# A nanobody against an SRPBCC family protein

The surface that this nanobody covered on its target, an SRPBCC family protein from the Terrabacteria group, combined a helical stretch with neighbouring strands and loops. In the starting design, CDR2 lay against the helical part, while CDR3 reached across to the strands. All structures were predicted, and effects on binding were inferred from their computed interfaces rather than measured.

Target sequence: MVDFSYSTETDINASPQAIFDIVSDLTRHPELAGSDEIKSVTQAPAGAVKAGTQIHADETVVMGDGSTMDLTADSIVVTYDPPKSFSWIVNPALPEQVRRMQWWFNLSSQDGGTKVVHEVEIDWGDIQHEMLIGLRDNYEQIRAGVVRSGMDKTLENLQRIAGA

Starting nanobody: QVQLQESGGGLEQPGGSLRLSCATSGVSFSRSLIGWYRQAPGKQRELVATFLIGGITKYADFVEGRFTISRDNAKNTVYLQMNGLRPEDTAVYYCHALVLGGSDTSTAEYWGQGTQVTVSS

Here is the predicted structure of the unmutated complex.
Amino acid sequence: MVDFSYSTETDINASPQAIFDIVSDLTRHPELAGSDEIKSVTQAPAGAVKAGTQIHADETVVMGDGSTMDLTADSIVVTYDPPKSFSWIVNPALPEQVRRMQWWFNLSSQDGGTKVVHEVEIDWGDIQHEMLIGLRDNYEQIRAGVVRSGMDKTLENLQRIAGA
Amino acid sequence: QVQLQESGGGLEQPGGSLRLSCATSGVSFSRSLIGWYRQAPGKQRELVATFLIGGITKYADFVEGRFTISRDNAKNTVYLQMNGLRPEDTAVYYCHALVLGGSDTSTAEYWGQGTQVTVSS
């Protein structure tokens, strides 16, 4: 069961393939991510991205006192359908932390360019970590707004990168 | 660097009170879930009380209104006021922090050294 979802969209004056090449280039994710917290991304295996490609992101979060903390995030590409669709599923850092968290870019032709839909789905499942249960149960109040704002900003960044 | 340092444990009589403190550094209340776990000998570690982001609190059912979690943001300190102590509350109490990254799954977990609470039977 999907516990949280959000979808945001924009029209970009570039071809679907040009936009797909940007969003599926994992080394561009630091400049795309609306959170501004992704500092670098590596993949395994190296070379062409495909379904099954493993993603390793190094993140730096800014704390309330202005100091920073380094974190990591791991994911796997699950949809690689150029020029239409690119998605990945996050591999949680803690056991049983989430059943499925999946992110998409879905692209379709529009007169004068491409309609880009950026989506997230979270299915927490039967999480056992009691603090994460607290997060799930209060997600709208404590996290959802930040996630939505970051996703909207990601499309603003994509618009800028694509030049339209 | 994250540091969590507990104090305030000790020996108390049934019905008595203790106040535990967790001094934090390198952790932000706006990005972290911070609270208290306990572990009695031979038992699994269990949540006692925690702050969620946004000032929301969560308590374990066994607390039954006897404990109160609070914080002093200026001192970067989280407190557990423990009233109505029972022998069953005897345990090592740990400060715990879970820091959230940009995806809620890029997390880091930190534990303090623990402080012993003993309630005489």

Numbering runs sequentially along each chain, without an antibody numbering scheme. Mutated residues always belong to the nanobody, and the partners they touch belong to the target. Each candidate was built on and compared with the template, the best design up to that point.

## K58->L/L98->R/S106->D/T107->E

In CDR2, K58 grazed the target's E130 and G134. In CDR3, L98 packed against L132, S106 hydrogen-bonded to E59, and T107 lay loosely near A93 and L94.

The set was predicted to be strongly deleterious, and no reliable complex emerged. An aspartate facing E59 or an arginine beside hydrophobic L132 could have been unfavorable, but neither was tested alone.

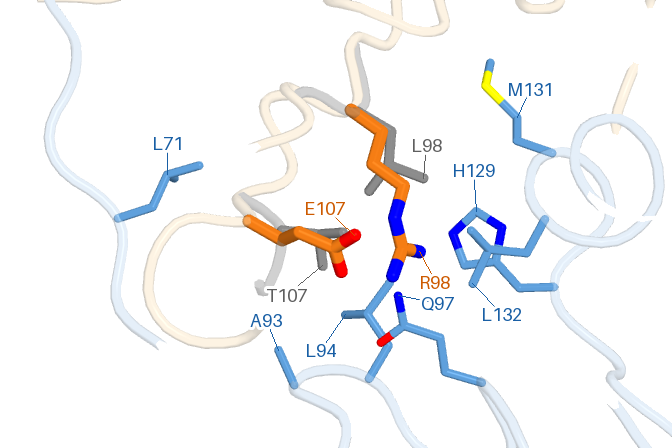
L98->R and T107->E laid onto the template's pose near target L94, Q97 and L132, with old side chains gray, new ones orange and target residues blue. Each close-up shows one of several predicted models, with close polar atoms joined by dashes; the description keeps to bonds found in a majority of the models.

## G101->I

This CDR3 glycine made only glancing contact with the target's E37, E59, V61, L71 and R143.

Predicted binding fell sharply, leaving the nanobody without a convincing placement. Glycine takes little room and permits unusual backbone angles, so a branched side chain probably either crowded the site or distorted the loop.

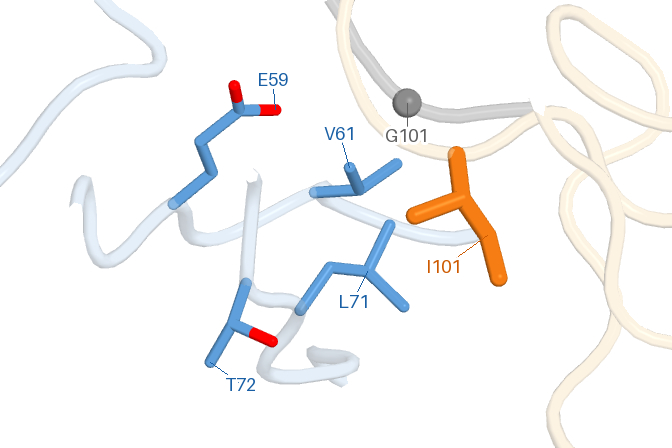
G101->I beside target E59, V61, L71 and T72.

## G102->N

The next glycine in CDR3 used its backbone to hydrogen-bond with the target's E59 and R143.

Here the modelled interface improved, and the candidate became the template. Asparagine kept the backbone bond to E59, added a hydrogen bond to target S35 and packed against E37 and I38. A small amide, able to donate and accept hydrogen bonds, seemed to suit this largely polar spot, although a few contacts elsewhere were lost.

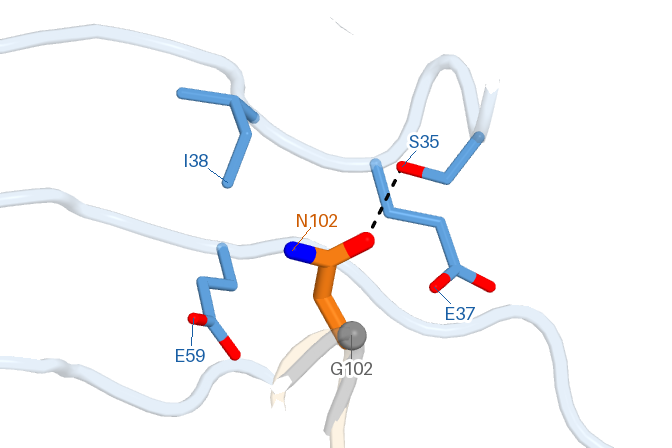
G102->N among target S35, E37, I38 and E59.

## G26->N/G35->S/L98->M

The CDR1 glycines were barely engaged, G26 with the target's M63 and D65, and G35 with M131. L98 rested on L132.

Predicted binding was reduced, so the template stayed. Nanobody S35 now packed against M131 and M98 spread over H129, M131 and L132, while N26 remained peripheral. However, the nanobody's K58 lost a salt bridge to E130 and its N102 left I38, which may have outweighed the extra packing.

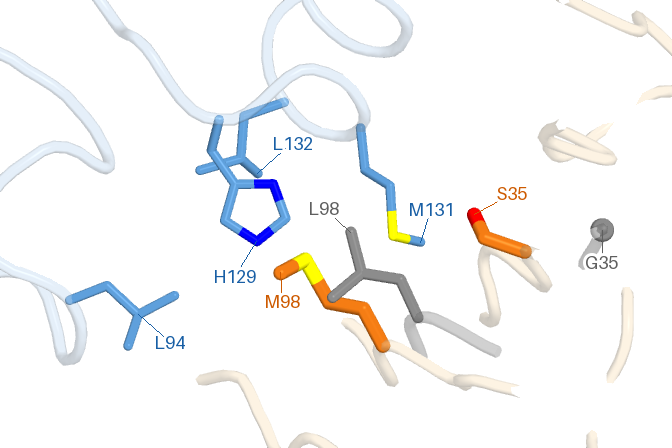
L98->M and G35->S near target H129, M131 and L132.

## T105->K

In the template, CDR3 residue T105 touched the target's V98 and made a backbone hydrogen bond to N91.

Lysine was predicted to be highly deleterious, and the model yielded no dependable pose. A plausible reason was the cost of bringing a charge into partly hydrophobic surroundings.

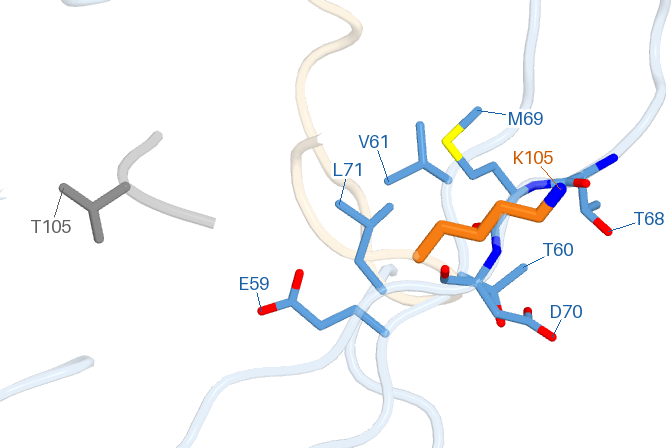
T105->K laid onto the template's pose, with target E59, V61, M69 and L71.

## I53->S/N102->K/S103->T/A108->V

I53 in CDR2 packed against the target's I142, and N102 hydrogen-bonded to S35 and E59. S103 lightly touched V90 and M101, as A108 did M69 and L71.

The modelled interface deteriorated markedly. S53 still met I142, T103 packed on V90 and M101, and V108 on L71. K102 lost the hydrogen bond to target S35 and formed no salt bridge despite the nearby glutamates, while nanobody S106 lost its bond to E59. The added packing apparently could not replace these polar contacts.

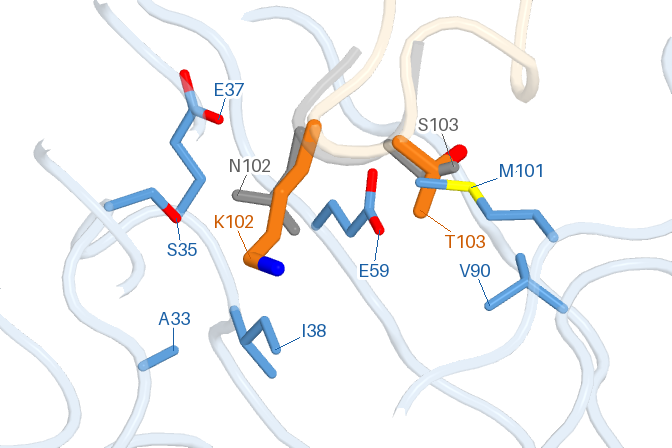
N102->K and S103->T with target S35, E37, E59, V90 and M101.

## L98->W/G101->R/T107->W

Within CDR3, L98 sat against the target's L132, G101 skirted E59 and R143, and T107 brushed L71, Q97 and L132.

Predicted binding was greatly reduced, with no trustworthy arrangement of the complex. All the new side chains were bulky and may have overfilled the space around the loop. The earlier result with isoleucine made position 101 a particular suspect.

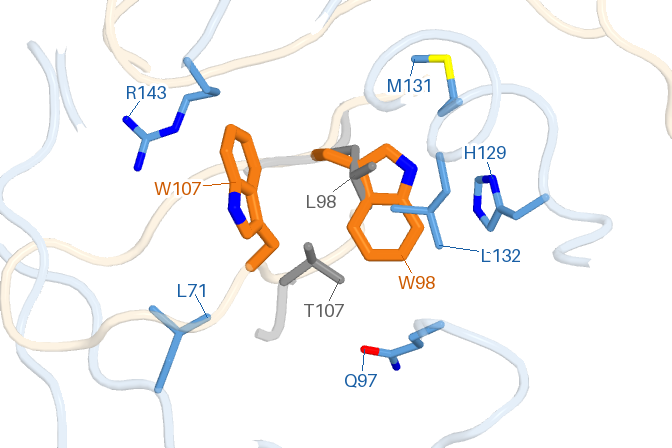
T107->W and L98->W laid onto the template's pose near target L71, Q97, M131 and L132.

## V27->N/G35->I/G101->I

All of these residues made only faint contacts: V27 with the target's M63 and G64, G35 with M131, and G101 with E59, V61 and their neighbours.

The combination was predicted to be severely deleterious and gave no credible pose. G101->I had done the same by itself on the starting design, so little could be learned about the CDR1 mutations.

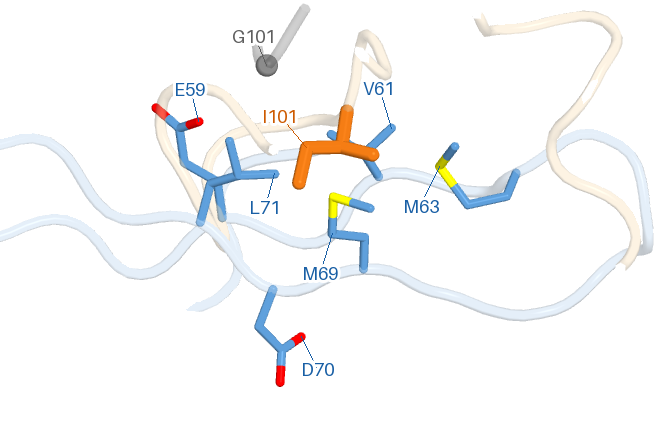
G101->I laid onto the template's pose among target E59, V61, M69 and L71.

## L52->T

From CDR2, L52 lay across the target's helical residues G134, N138 and I142.

This single mutation caused a large drop in predicted binding. Threonine retained only the I142 contact. Target G134, having no side chain, left a shallow hollow that leucine could cover and the shorter, more polar threonine probably could not.

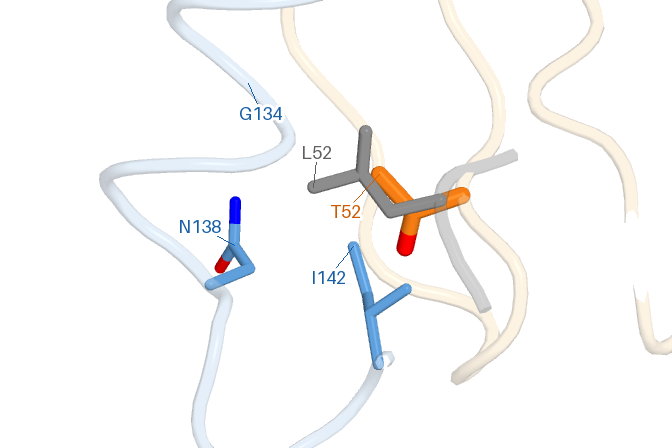
L52->T facing target G134, N138 and I142.

## L52->I/I56->V/N102->Q/T105->K

L52 and I56 together covered the target's G134, N138, Q141 and I142. N102 bonded to S35 and E59, and T105 contacted N91 and V98.

The modelled interface deteriorated badly, to the point that no pose was reliable. T105->K alone had been enough to produce such a result, so the more conservative mutations could not be judged.

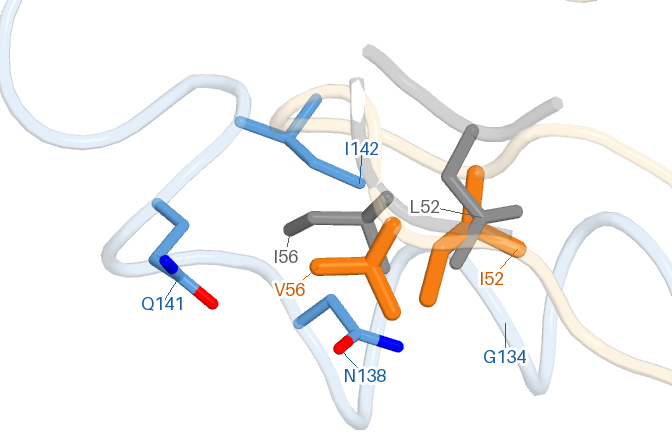
L52->I and I56->V laid onto the template's pose over target G134, N138, Q141 and I142.

## I53->P/H96->Y/D104->T/T105->F

I53 touched the target's I142, and H96 touched M131. D104 formed a salt bridge with R143 and a hydrogen bond with Y139, while T105 lay by N91 and V98.

Predicted binding was improved, and all of these mutations entered the template. P53 and Y96 kept the same partners. T104 switched to the strands, hydrogen-bonding to E59 and packing on A73, and F105 settled among target P92, M101, W103 and I122. The backbone of nanobody G101 also gained a bond to R143.

Burying an aromatic ring in a hydrophobic pocket was an attractive explanation, consistent with the poor showing of lysine at 105, but no candidate isolated it.

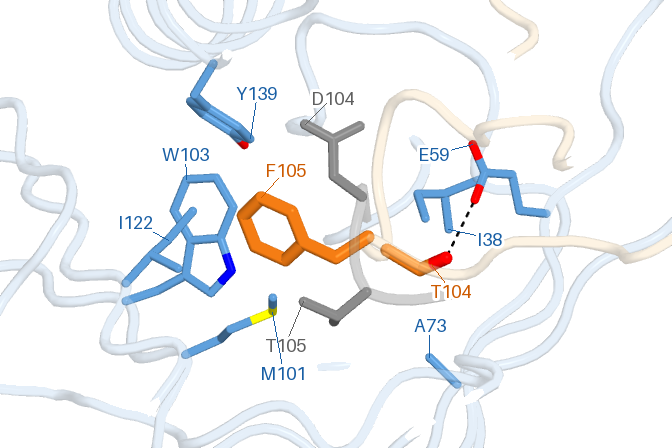
T105->F and D104->T with target E59, A73, M101, W103 and I122.

## G35->I

The nanobody's G35 lay just within reach of the target's M131.

On its own, isoleucine was predicted to be strongly deleterious. It did pack against M131, but nanobody T50 lost that same partner, L98 left P95, and N102 lost its backbone bond to E59. The apparent gap was probably room that the methionine needed, and filling it shifted other contacts.

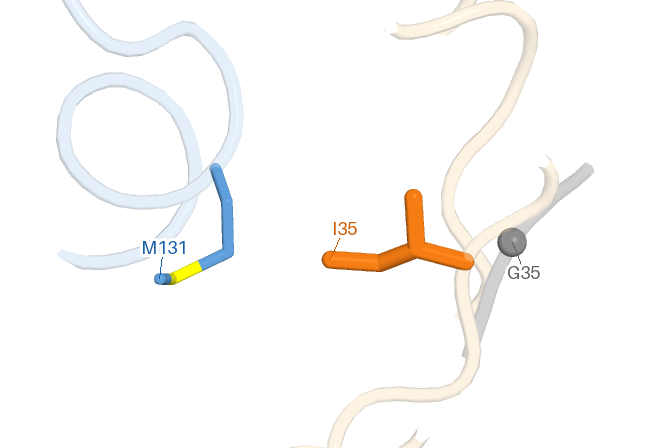
G35->I next to target M131.

## Y96->F/L100->T/S103->T/S106->R

Y96 packed on the target's M131, and L100 on L135 and R143. S103 hydrogen-bonded to S35 and E59, and S106 to the backbone of T72 and A93.

A steep decline in predicted binding followed. F96 kept M131, but T100 traded its packing for a hydrogen bond to R143. T103 lost the bond to target S35, and R106 lost the one to A93. With the backbone bonds from nanobody G101 and N102 to R143 and E59 also gone, the loop seemed to have fitted less well overall.

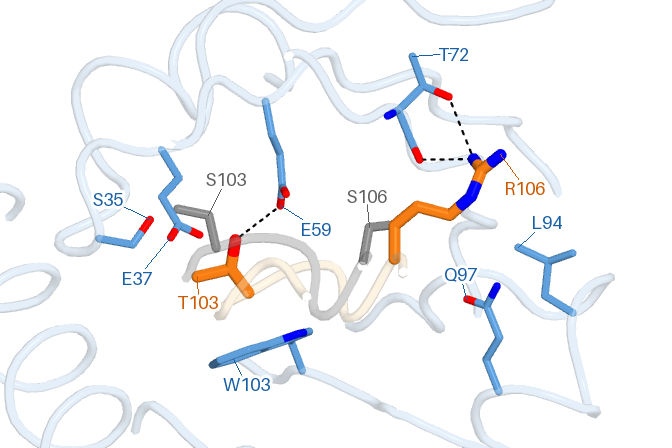
S106->R and S103->T near target S35, E59, T72, L94 and W103.

## I56->Q/L98->Y/G101->D

I56 rested on the target's N138 and Q141, L98 on P95, and the backbone of G101 bonded to R143.

The modelled interface deteriorated drastically, and no convincing complex remained. Aspartate would have brought negative charge near target E37 and E59. Yet neutral and positive replacements had also fared poorly, suggesting that space or backbone shape mattered more at 101.

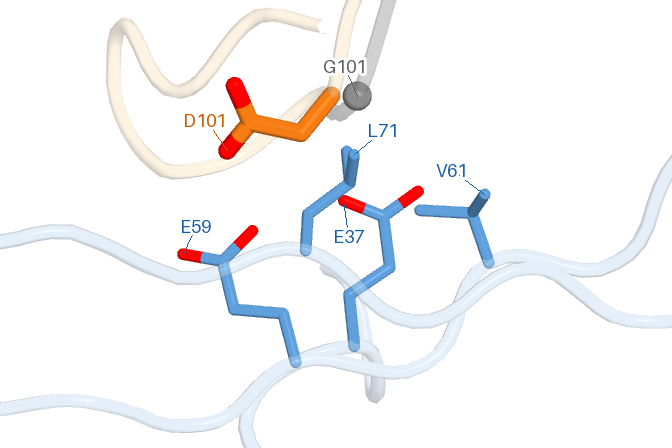
G101->D beside target E37, E59, V61 and L71.

## T107->L

By this stage T107 hydrogen-bonded to the backbone of target A93 through both its own backbone and its hydroxyl, and it packed against L94.

Predicted binding was much reduced. Leucine turned to Q97 and L132 and gave up the A93 bonds, while nanobody L98 and F105 lost P95 and P92, respectively. The larger side chain likely eased CDR3 away from this target loop.

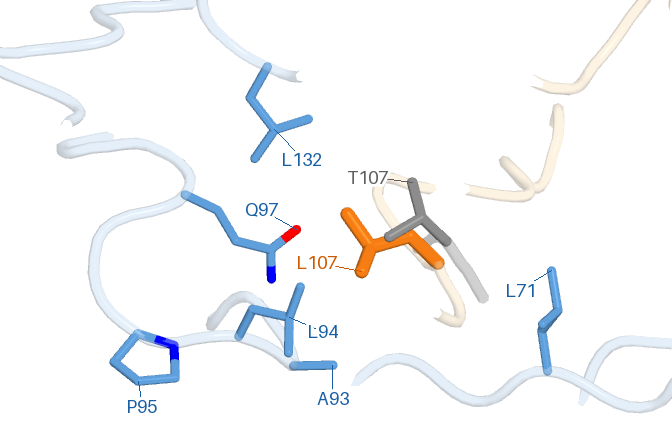
T107->L near target A93, L94, P95, Q97 and L132.

## S28->N/K58->R/T107->G

S28 skimmed the target's M63 and G64, and K58 scarcely reached D137. T107 held A93 and L94 as before.

Together these mutations were predicted to be beneficial, and they were carried forward. R58 formed a salt bridge with E130, hydrogen-bonded to its backbone and packed on G134. G107 preserved the backbone bond to A93, while N28 had no lasting contact. Arginine's long reach and broad charged tip may have helped, though its share could not be separated from the rest.

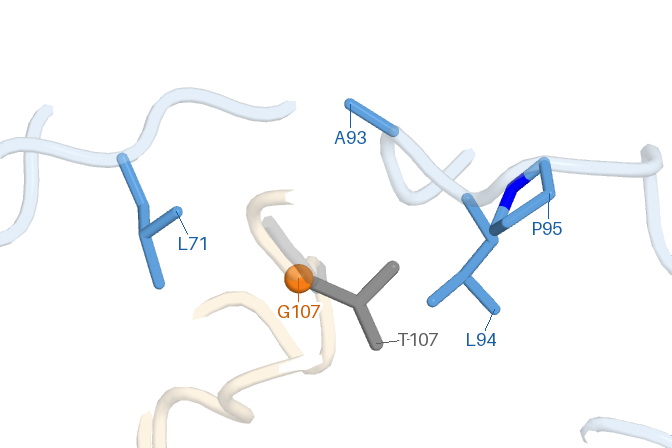
T107->G beside target L71, A93, L94 and P95.

## I56->T

In CDR2, I56 packed across the target's N138, Q141 and I142.

The modelled interface deteriorated, and isoleucine was retained. Threonine made a hydrogen bond to Q141 but lost the packing, and nanobody L52 shifted from G134 to N138. An exposed hydrogen bond, competing with water, was probably worth less than nonpolar cover of the helix.

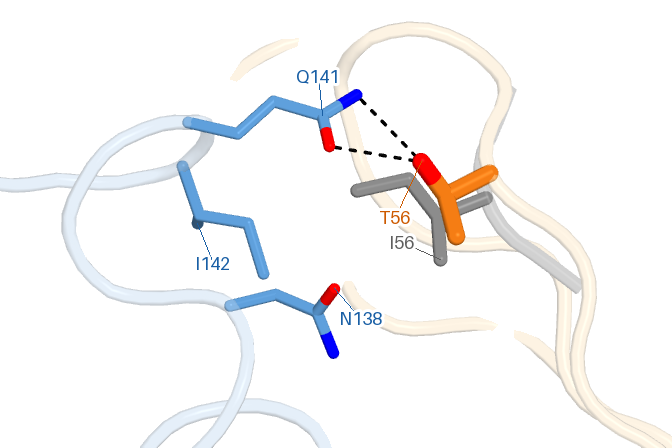
I56->T against target N138, Q141 and I142.

## The resulting design

The best design overall carried S28->N/I53->P/K58->R/H96->Y/G102->N/D104->T/T105->F/T107->G. Its predicted binding was greatly improved over the start, and its interface was modelled with confidence.

Final nanobody: QVQLQESGGGLEQPGGSLRLSCATSGVNFSRSLIGWYRQAPGKQRELVATFLPGGITRYADFVEGRFTISRDNAKNTVYLQMNGLRPEDTAVYYCYALVLGNSTFSGAEYWGQGTQVTVSS

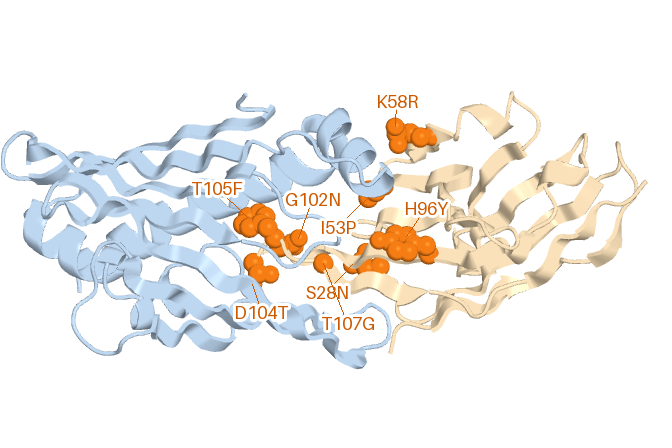
The whole final complex, with the target pale blue, the nanobody pale orange and side chains that differ from the start as orange spheres.

## What this target wants from a binder

On the helical side, the predictions favored nonpolar cover. The nanobody's L52 and I56 spanned target G134 to I142, and threonine served less well at either position. Its L33, T50 and Y96 surrounded M131, L100 lay on L135 and R143, and R58 supplied a positive charge for E130.

Along the strands and loops, they favored a closely fitting CDR3. Glycine at 101 and small, neutral polar residues at 102 to 104 made hydrogen bonds to the target's S35, E37, E59 and R143. Phenylalanine at 105 met the hydrophobic M101, W103 and V147, while small residues at 106 and 107 bonded to the backbone of A93. Several of these preferences rested on combined mutations and were correspondingly less certain.

The predictions argued against replacing the nanobody's G101, placing lysine at 105, or adding bulk at 35 or 107. A residue that made little contact was not necessarily a place with room to grow.